A single glutamate stands out on a face otherwise rich in glycines, serines and hydrophobic side chains, bordered by loops that carry several aspartates. This face belongs to the target, a cyanophage outer membrane protein-like beta-barrel domain-containing protein, and the binder set against it is a nanobody of 118 residues.

The target sequence, which may be one domain of the protein, is: MILKGIAATAATLALSGPALAGPFYANFERNDGFVGSQHGGAINELHVGVDGKLAENVSAYAQAGPAYLQPSSGDGDTQFSGKAGASVAISDSLGAYGEVSFLTGDDDASYGIKTGLRYDF

The starting nanobody is: QVQLVETGGGLVQPGGSLKLSCAASGSIDSGYLAGWYRQAPGKQRELVATMFTKRLTYSEDSVKGRFTISRDNAKNTVYLQMNSLKPEDTAVYYCNALNLFGGPADYWGQGTQVTVSS

Modelled complex:
Amino acid sequence: MILKGIAATAATLALSGPALAGPFYANFERNDGFVGSQHGGAINELHVGVDGKLAENVSAYAQAGPAYLQPSSGDGDTQFSGKAGASVAISDSLGAYGEVSFLTGDDDASYGIKTGLRYDF
Amino acid sequence: QVQLVETGGGLVQPGGSLKLSCAASGSIDSGYLAGWYRQAPGKQRELVATMFTKRLTYSEDSVKGRFTISRDNAKNTVYLQMNSLKPEDTAVYYCNALNLFGGPADYWGQGTQVTVSS
Repeated sequence: MILKGIAATAATLALSGPALAGPFYANFERNDGFVGSQHGGAINELHVGVDGKLAENVSAYAQAGPAYLQPSSGDGDTQFSGKAGASVAISDSLGAYGEVSFLTGDDDASYGIKTGLRYDF
Repeated sequence: QVQLVETGGGLVQPGGSLKLSCAASGSIDSGYLAGWYRQAPGKQRELVATMFTKRLTYSEDSVKGRFTISRDNAKNTVYLQMNSLKPEDTAVYYCNALNLFGGPADYWGQGTQVTVSS
């Protein structure tokens, strides 16, 4: 069990098992945004990533690749995005996680920070 | 948390021009879809224009050719240049920033009144 809070947010084509080499994976994710009921646009991300354990109770990942910015109307544009994150099991019931992310632009970049806690009853 | 403040509204004659500004308290960058919406009395709020990046803009048919959305990243400000104004453009204009990347939902300003009347 690694990155279980993170895995819930991505459509991931993961290659796992003893017959497969390394901790590498591919990940595709589409994020759609709405203003009220009206679709505003989407960002489509195709990443290659790595994951692993940093300690018995700490897991981490990093991924990056092309990102296609697709407004609902008009042309899209290809940029580059990535994210890196970690989770820590604080107890049998409580975990914490965080993620930083970036998306390039024409003359600026977007950055995000996400943190969270999960309690399993 | 991003706060948005609209300015530049007012009373203008038909055929006139106004430039609305939307100042953001935080960075609005390529991960945000910036937008202008308007709401006339008794009507639903409607989309006017959106901007993803400097090159990716959209305007509704009713305002296309007359209204232009733009932004100045150094000032964290989004603009709506409104030309050839008509009485039908009378509304409260709202700025919106929709985060499509990594952050919380969307943010709205409080609106600025535009009145086109002779």

All structures and outcomes here are computed, and none comes from an assay. Residues are numbered sequentially along each chain rather than by an antibody scheme. Every swap is made in the binder, and each round is compared with the baseline, the best design up to that point. The starting design is the first baseline, and it cannot be placed on the target with confidence.

## Round 1: D29H

The takeaway for D29H is that predicted binding holds about steady. The swap replaces an acid in CDR1 with a largely neutral ring, but neither version settles into a reliable pose, so there are no contacts to compare. D29 stays.

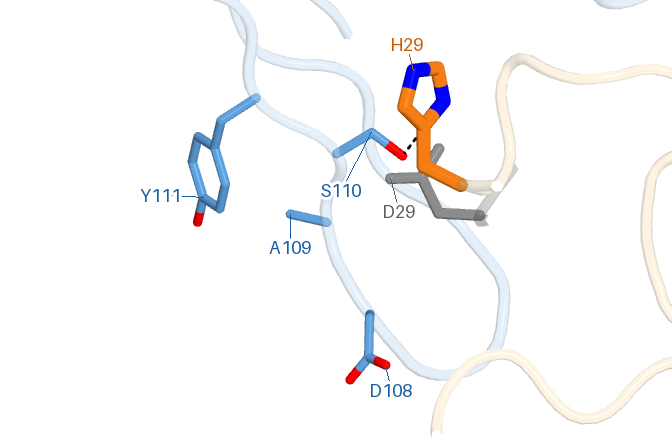
The D29H swap beside target D108, A109, S110 and Y111, with the old side chain gray, the new one orange and the target's residues blue. Throughout, dashed lines are the polar contacts of just the one model drawn; the text goes by what most predictions agree on, which may be fewer bonds.

## Round 2: L56F/Y58L

Benchmarked against the baseline, the L56F/Y58L variant ranks lower for predicted binding. In effect, an aromatic ring moves from one CDR2 position to another and a hydroxyl is lost. The placement remains uncertain, leaving the decline unexplained, and both swaps are dropped.

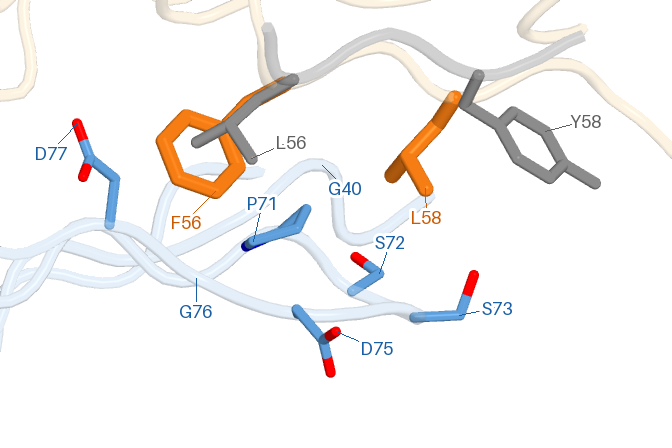
L56F/Y58L near target G40, P71, S73 and D75 to D77.

## Round 3: S30L/R55K/L100Q

Upon S30L/R55K/L100Q, the complex is predicted to form less readily. CDR1 gains a hydrophobic side chain, CDR2 exchanges one base for another, and CDR3 trades leucine for a polar amide. Without a trustworthy pose, the loss cannot be traced to any of them. None is kept.

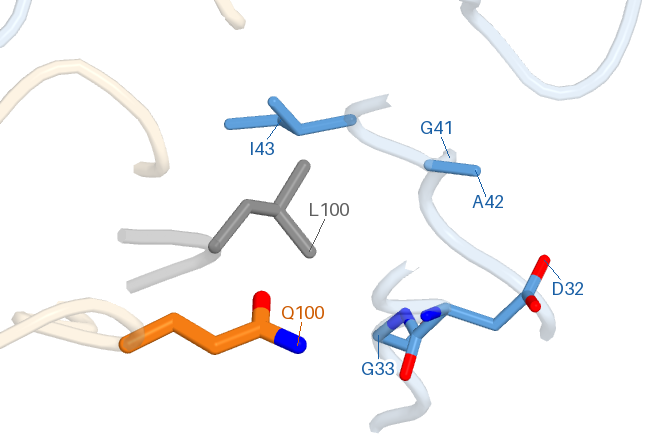
L100Q with target D32, G33, G41, A42 and I43.

## Round 4: F52Y

With F52Y present, the binder's hold on the target is expected to loosen. The only addition is a hydroxyl on a CDR2 ring. Such a group is costly to bury without a hydrogen-bond partner, though the model is too unsettled to show whether that happens here. F52 is retained.

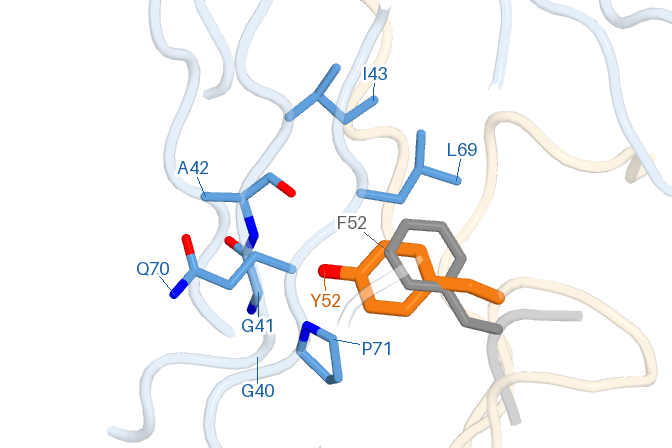
F52Y among target G40 to I43 and L69 to P71.

## Round 5: L100H

It would seem that L100H leaves predicted affinity lower. The pose is still undefined, but this CDR3 swap comes alone, which suggests that a polar ring suits the position less well than an aliphatic side chain. The baseline is unchanged.

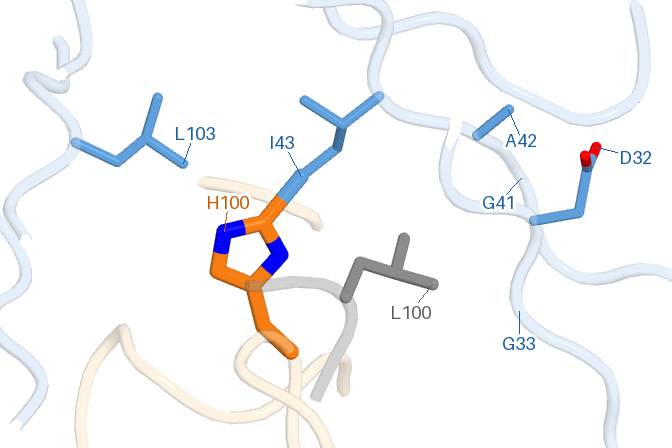
L100H beside target D32, G33, G41, A42, I43 and L103.

## Round 6: G31K/L33D/L100I

For G31K/L33D/L100I, the upshot is that modelled binding deteriorates. Two charges enter CDR1, while the CDR3 leucine becomes its beta-branched isomer. No dependable contacts emerge to separate their effects, and the starting design remains the baseline.

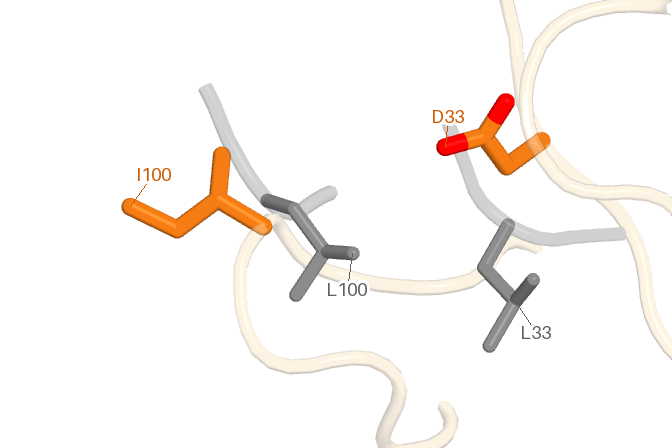
L100I and L33D, with the old binder laid onto the new pose and no target residue close enough to be drawn.

## Round 7: L56T/D106E

Set against the baseline, L56T/D106E ranks far higher for predicted binding. The nanobody now takes up a defined position. Its T56, in CDR2, rests against target P71, G76 and D77, while its E106, in CDR3, only grazes target K4, F34, V35 and G36.

Threonine offers a methyl group and a hydroxyl, a plausible match for a patch that combines proline with an acidic loop. Glutamate keeps the charge of aspartate but reaches farther. Either swap could account for the gain, and both are carried forward.

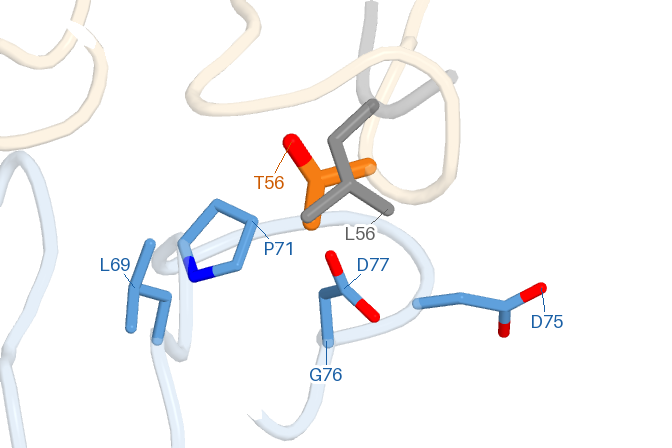
L56T against target L69, P71, D75, G76 and D77.

## Round 8: G102R

Once G102R is made, the complex is predicted to form more readily. The CDR3 glycine only brushes target G112, whereas the arginine lies against it. A glycine in a strand leaves open surface above the backbone, which a long side chain can cover.

Other contacts adjust as well. Binder S30 gains hydrogen bonds to the backbone of target L103 and S110, and binder L33 meets target P71, although the backbone of binder G31 loses its bond to S110. Part of the benefit may therefore come from a better seated CDR1. R102 joins the baseline.

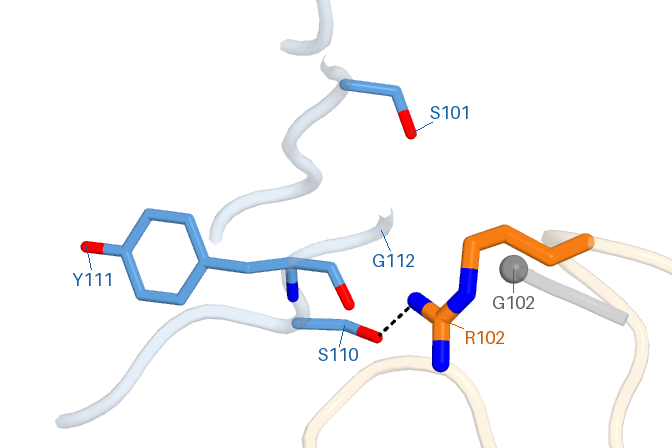
G102R with target S101, S110, Y111 and G112.

## Round 9: Y58G/L100R

Given Y58G/L100R, the binder's hold is expected to loosen greatly, and the model no longer places it reliably. In the baseline, binder Y58 leans on target S73 and G74. Binder L100 covers target G33, G41 and I43, and its backbone hydrogen-bonds to target N31.

Glycine removes the CDR2 ring, while arginine brings a charge to a largely nonpolar patch. The latter would fit the earlier decline with L100H, but the two effects cannot be separated. Both swaps are discarded.

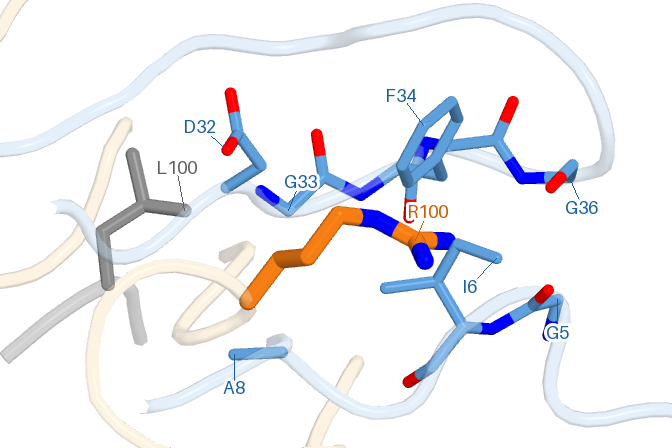
L100R, with the variant laid onto the earlier design's pose, near target G5, I6, A8 and D32 to G36.

## Round 10: A34V/L100I/F101Y

A34V/L100I/F101Y appears to leave predicted affinity higher. Position 34 in CDR1 has no consistent contact with the target before or after. I100 keeps the leucine's neighbours and adds target A42, now touching N31 without the backbone hydrogen bond.

The CDR3 phenylalanine lies against target I43, S101, F102, L103 and S110, and its backbone also bonds to N31. Tyrosine gives up that bond and sits against I43, E45 and L103, hydrogen-bonding to E45 and the backbone of F102. A hydroxyl-bearing ring seems well suited to a hydrophobic patch with a glutamate at its edge. Binder R102 also gains bonds to the backbone of target S101 and S110, while binder S30 loses a backbone bond to target D108.

All three swaps are kept, with no one of them proven responsible. L100I also appeared in round 6, so it does not guarantee a gain.

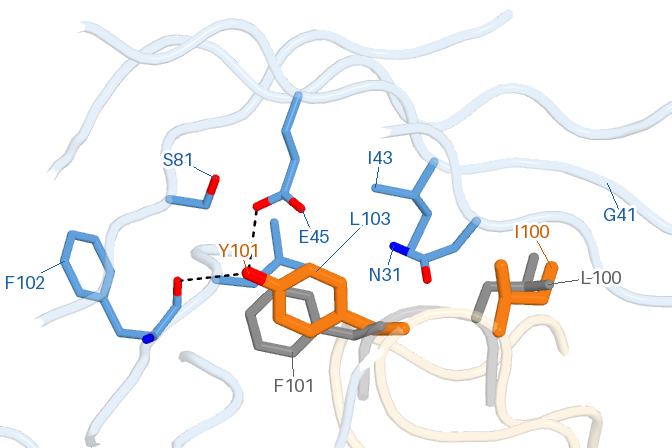
F101Y and L100I among target N31, G41, I43, E45, F102 and L103.

## Round 11: T53A/Y101W

The result of T53A/Y101W is that predicted binding deteriorates sharply. Alanine cannot make the hydrogen bond from CDR2's T53 to target D77, and it contacts target L69 and P71 in place of target D106. Tryptophan still bonds to target E45 but loses the link to the F102 backbone.

The whole binder shifts. Its L33 and L47 reach target V35 and its F52 reaches G41, but L33 leaves P71 and S30 loses its bonds to the target backbone. The missing hydroxyl, the larger ring or both may displace it. T53 and Y101 stay.

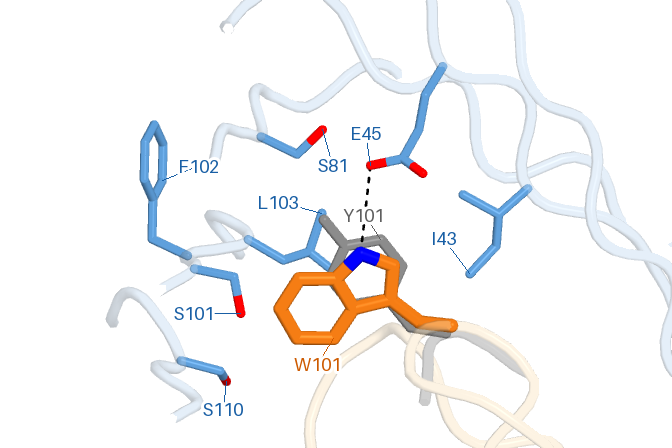
Y101W with target I43, E45, S101, F102 and L103.

## Round 12: Y58H

Compared with the baseline, Y58H ranks about equally for predicted binding. The smaller ring keeps contact with target S73 and lets go of G74. This edge of the interface apparently needs neither the full length of tyrosine nor its hydroxyl. With nothing gained, Y58 is retained.

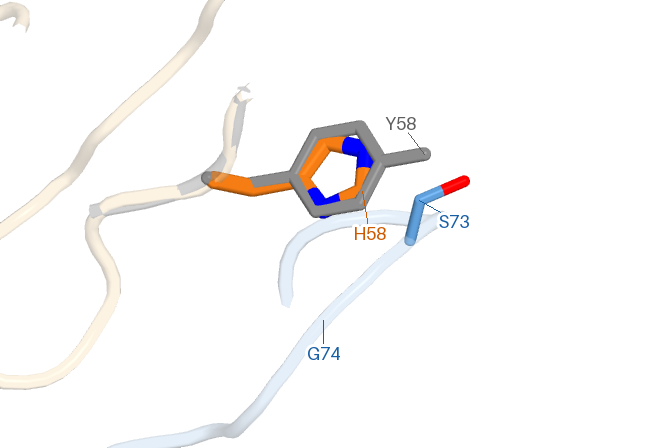
Y58H next to target S73 and G74.

## Round 13: G31Y/T53S/T56I

Upon G31Y/T53S/T56I, the complex is predicted to form far less readily, and its pose becomes uncertain. Binder G31 lies just within reach of target I43, L103 and S110, where a tyrosine may not fit. Serine keeps the hydroxyl that T53 offers to target D77 but lacks its methyl group.

Isoleucine makes position 56 wholly hydrophobic beside target P71, G76 and D77. Leucine and phenylalanine there also accompany unresolved poses, which hints at a preference for threonine, although no swap tests it alone. The baseline stands.

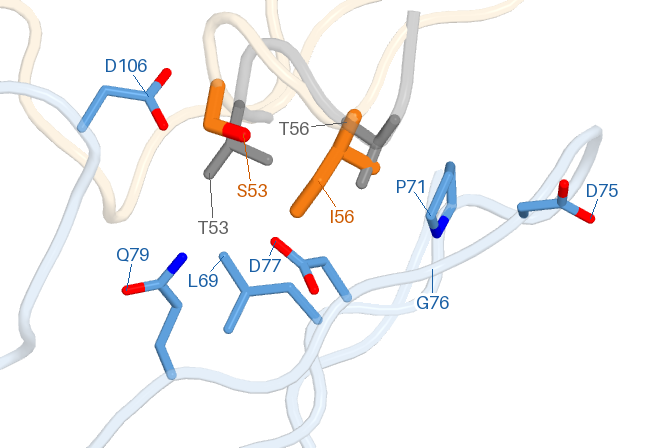
T56I and T53S near target L69, P71, G76, D77 and D106.

## Round 14: S30D/Y101I/R102L

With S30D/Y101I/R102L in place, the modelled hold loosens greatly. Binder D30 trades the serine's hydrogen bonds for one to the backbone of target D106, bringing two negative charges close together. I101 keeps only target I43 and loses the bonds to E45 and F102.

In the baseline, binder R102 hydrogen-bonds to target S101 and S110 and stretches across S110, Y111 and G112. Leucine has no side-chain donors and only skims this region. The pose moves, forming new backbone bonds to target Q38 and S110 but losing contacts with G74, D108 and F34. Repulsion and lost hydrogen bonds could both contribute, and the variant is set aside.

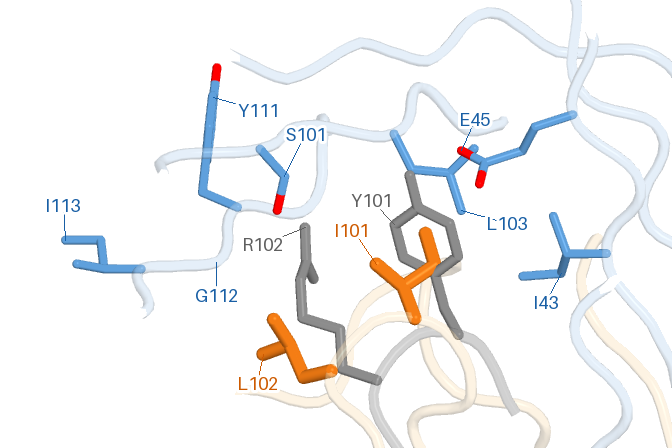
R102L and Y101I with target I43, E45, S101, L103, Y111 and G112.

## Round 15: L33W/Y58F/L98I

L33W/Y58F/L98I would seem to leave predicted affinity much lower, although all three side chains are hydrophobic. Binder W33 adds target G41 to the leucine's contacts with G40 and P71. F58 keeps only target S73, as the tolerated histidine does, so it is the least likely cause. In CDR3, I98 stays on target G33 but exchanges F34 for V35.

Meanwhile, binder I100 leaves target N31, and binder E106 loses both V35 and its bond to the G36 backbone. Extra bulk at 33 or altered branching at 98 may push CDR3 out of place. None of the swaps is adopted.

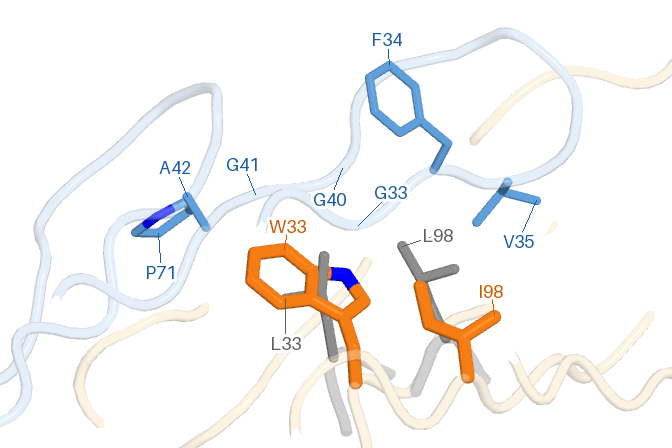
L33W and L98I against target G33, F34, V35, G40, G41 and P71.

## Round 16: G31K/R55F/E106M

The takeaway for G31K/R55F/E106M is a steep fall in predicted binding. Like the glycine, binder K31 makes only glancing contacts. F55 still touches target D77 but lacks the arginine's complementary charge. M106 stays against target V35 without the glutamate's hydrogen bond to the G36 backbone.

Binder S30 again loses its bonds to target L103 and S110, and binder L33 leaves P71. Every variant with a side chain at 31 fares worse, consistent with limited room there, though each carries other swaps. The baseline is unchanged.

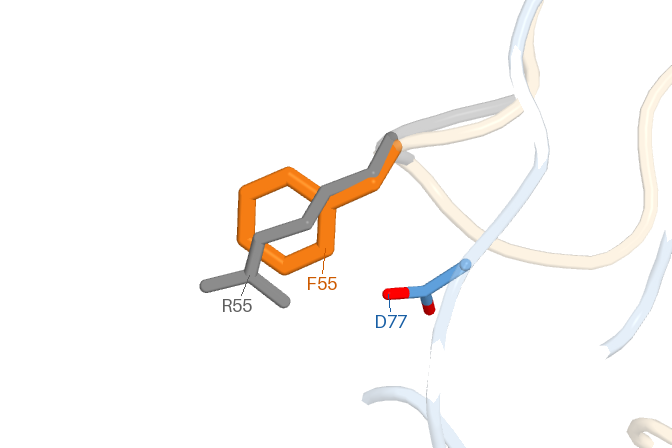
R55F beside target D77.

## Round 17: S30F

Benchmarked against the baseline, S30F ranks lower for predicted binding. The CDR1 phenylalanine spreads over target L103, G105, D106 and D108, and its backbone bonds to S110, but the serine's bonds to the target backbone are gone. Binder I100 picks up target D32. However, hydrogen bonds are lost from binder D29 to target S110, from framework N73 to target D108, and from binder R102 to the target S101 backbone.

Because this swap comes alone, it suggests that broader contact does not repay the disruption of this polar network. S30 is kept.

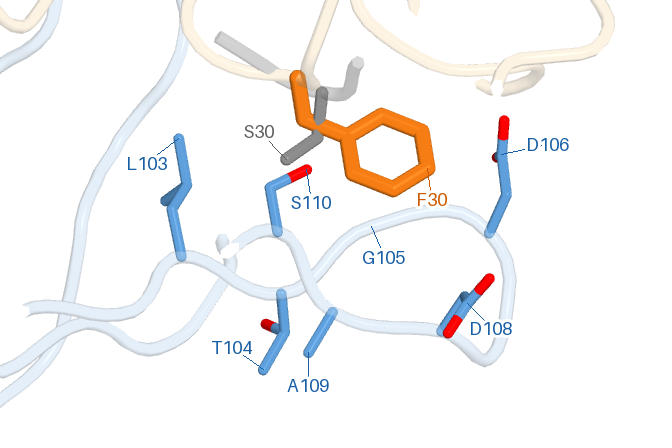
S30F among target L103 to D106 and D108 to S110.

## The resulting design

The best design is the one from round 10, which carries A34V/L56T/L100I/F101Y/G102R/D106E. Its predicted binding is far better than that of the start, and its interface is modelled with confidence.

Its sequence is: QVQLVETGGGLVQPGGSLKLSCAASGSIDSGYLVGWYRQAPGKQRELVATMFTKRTTYSEDSVKGRFTISRDNAKNTVYLQMNSLKPEDTAVYYCNALNIYRGPAEYWGQGTQVTVSS

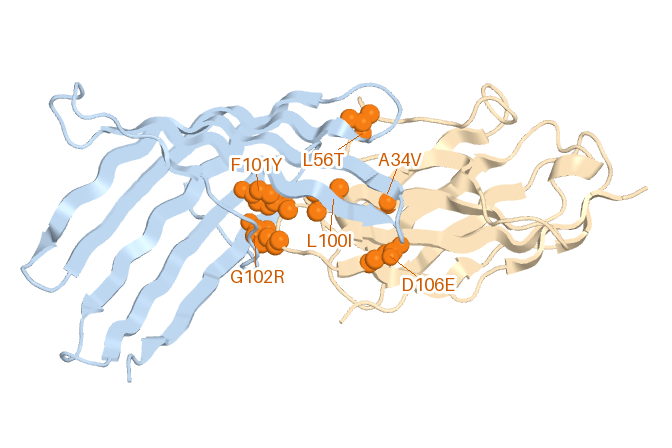
The whole final complex, with the target pale blue, the binder pale orange and the side chains that differ from the start as orange spheres.

## What the target asks of a binder

The predictions favor a CDR3 that lies across the target's strands. It has leucine at 98 over target G33 and F34, an aliphatic side chain at 100 over G41 to I43, and tyrosine at 101 to join hydrophobic contact with a bond to E45. Arginine at 102, the only gain isolated by a single swap, covers target G112 and bonds to S101 and S110. Glutamate at 106 reaches the target's G36 backbone, while framework Y37 and W108 flank target V35.

Around this core, the models favor binder L33 and F52 against target P71, and small hydroxyl-bearing side chains at 30, 53 and 56. Binder S30 engages the target's backbone, and the two threonines meet target D77 alongside binder R55. Position 58 accepts histidine as readily as tyrosine.

The predictions disfavor a bulky ring at binder position 30, a polar side chain at 100 and, less certainly, an added hydroxyl at 52. Combined swaps also caution against an acid facing the target's D106 loop, added bulk at binder 31 or 33, and hydrophobic replacements for side chains that supply hydrogen bonds.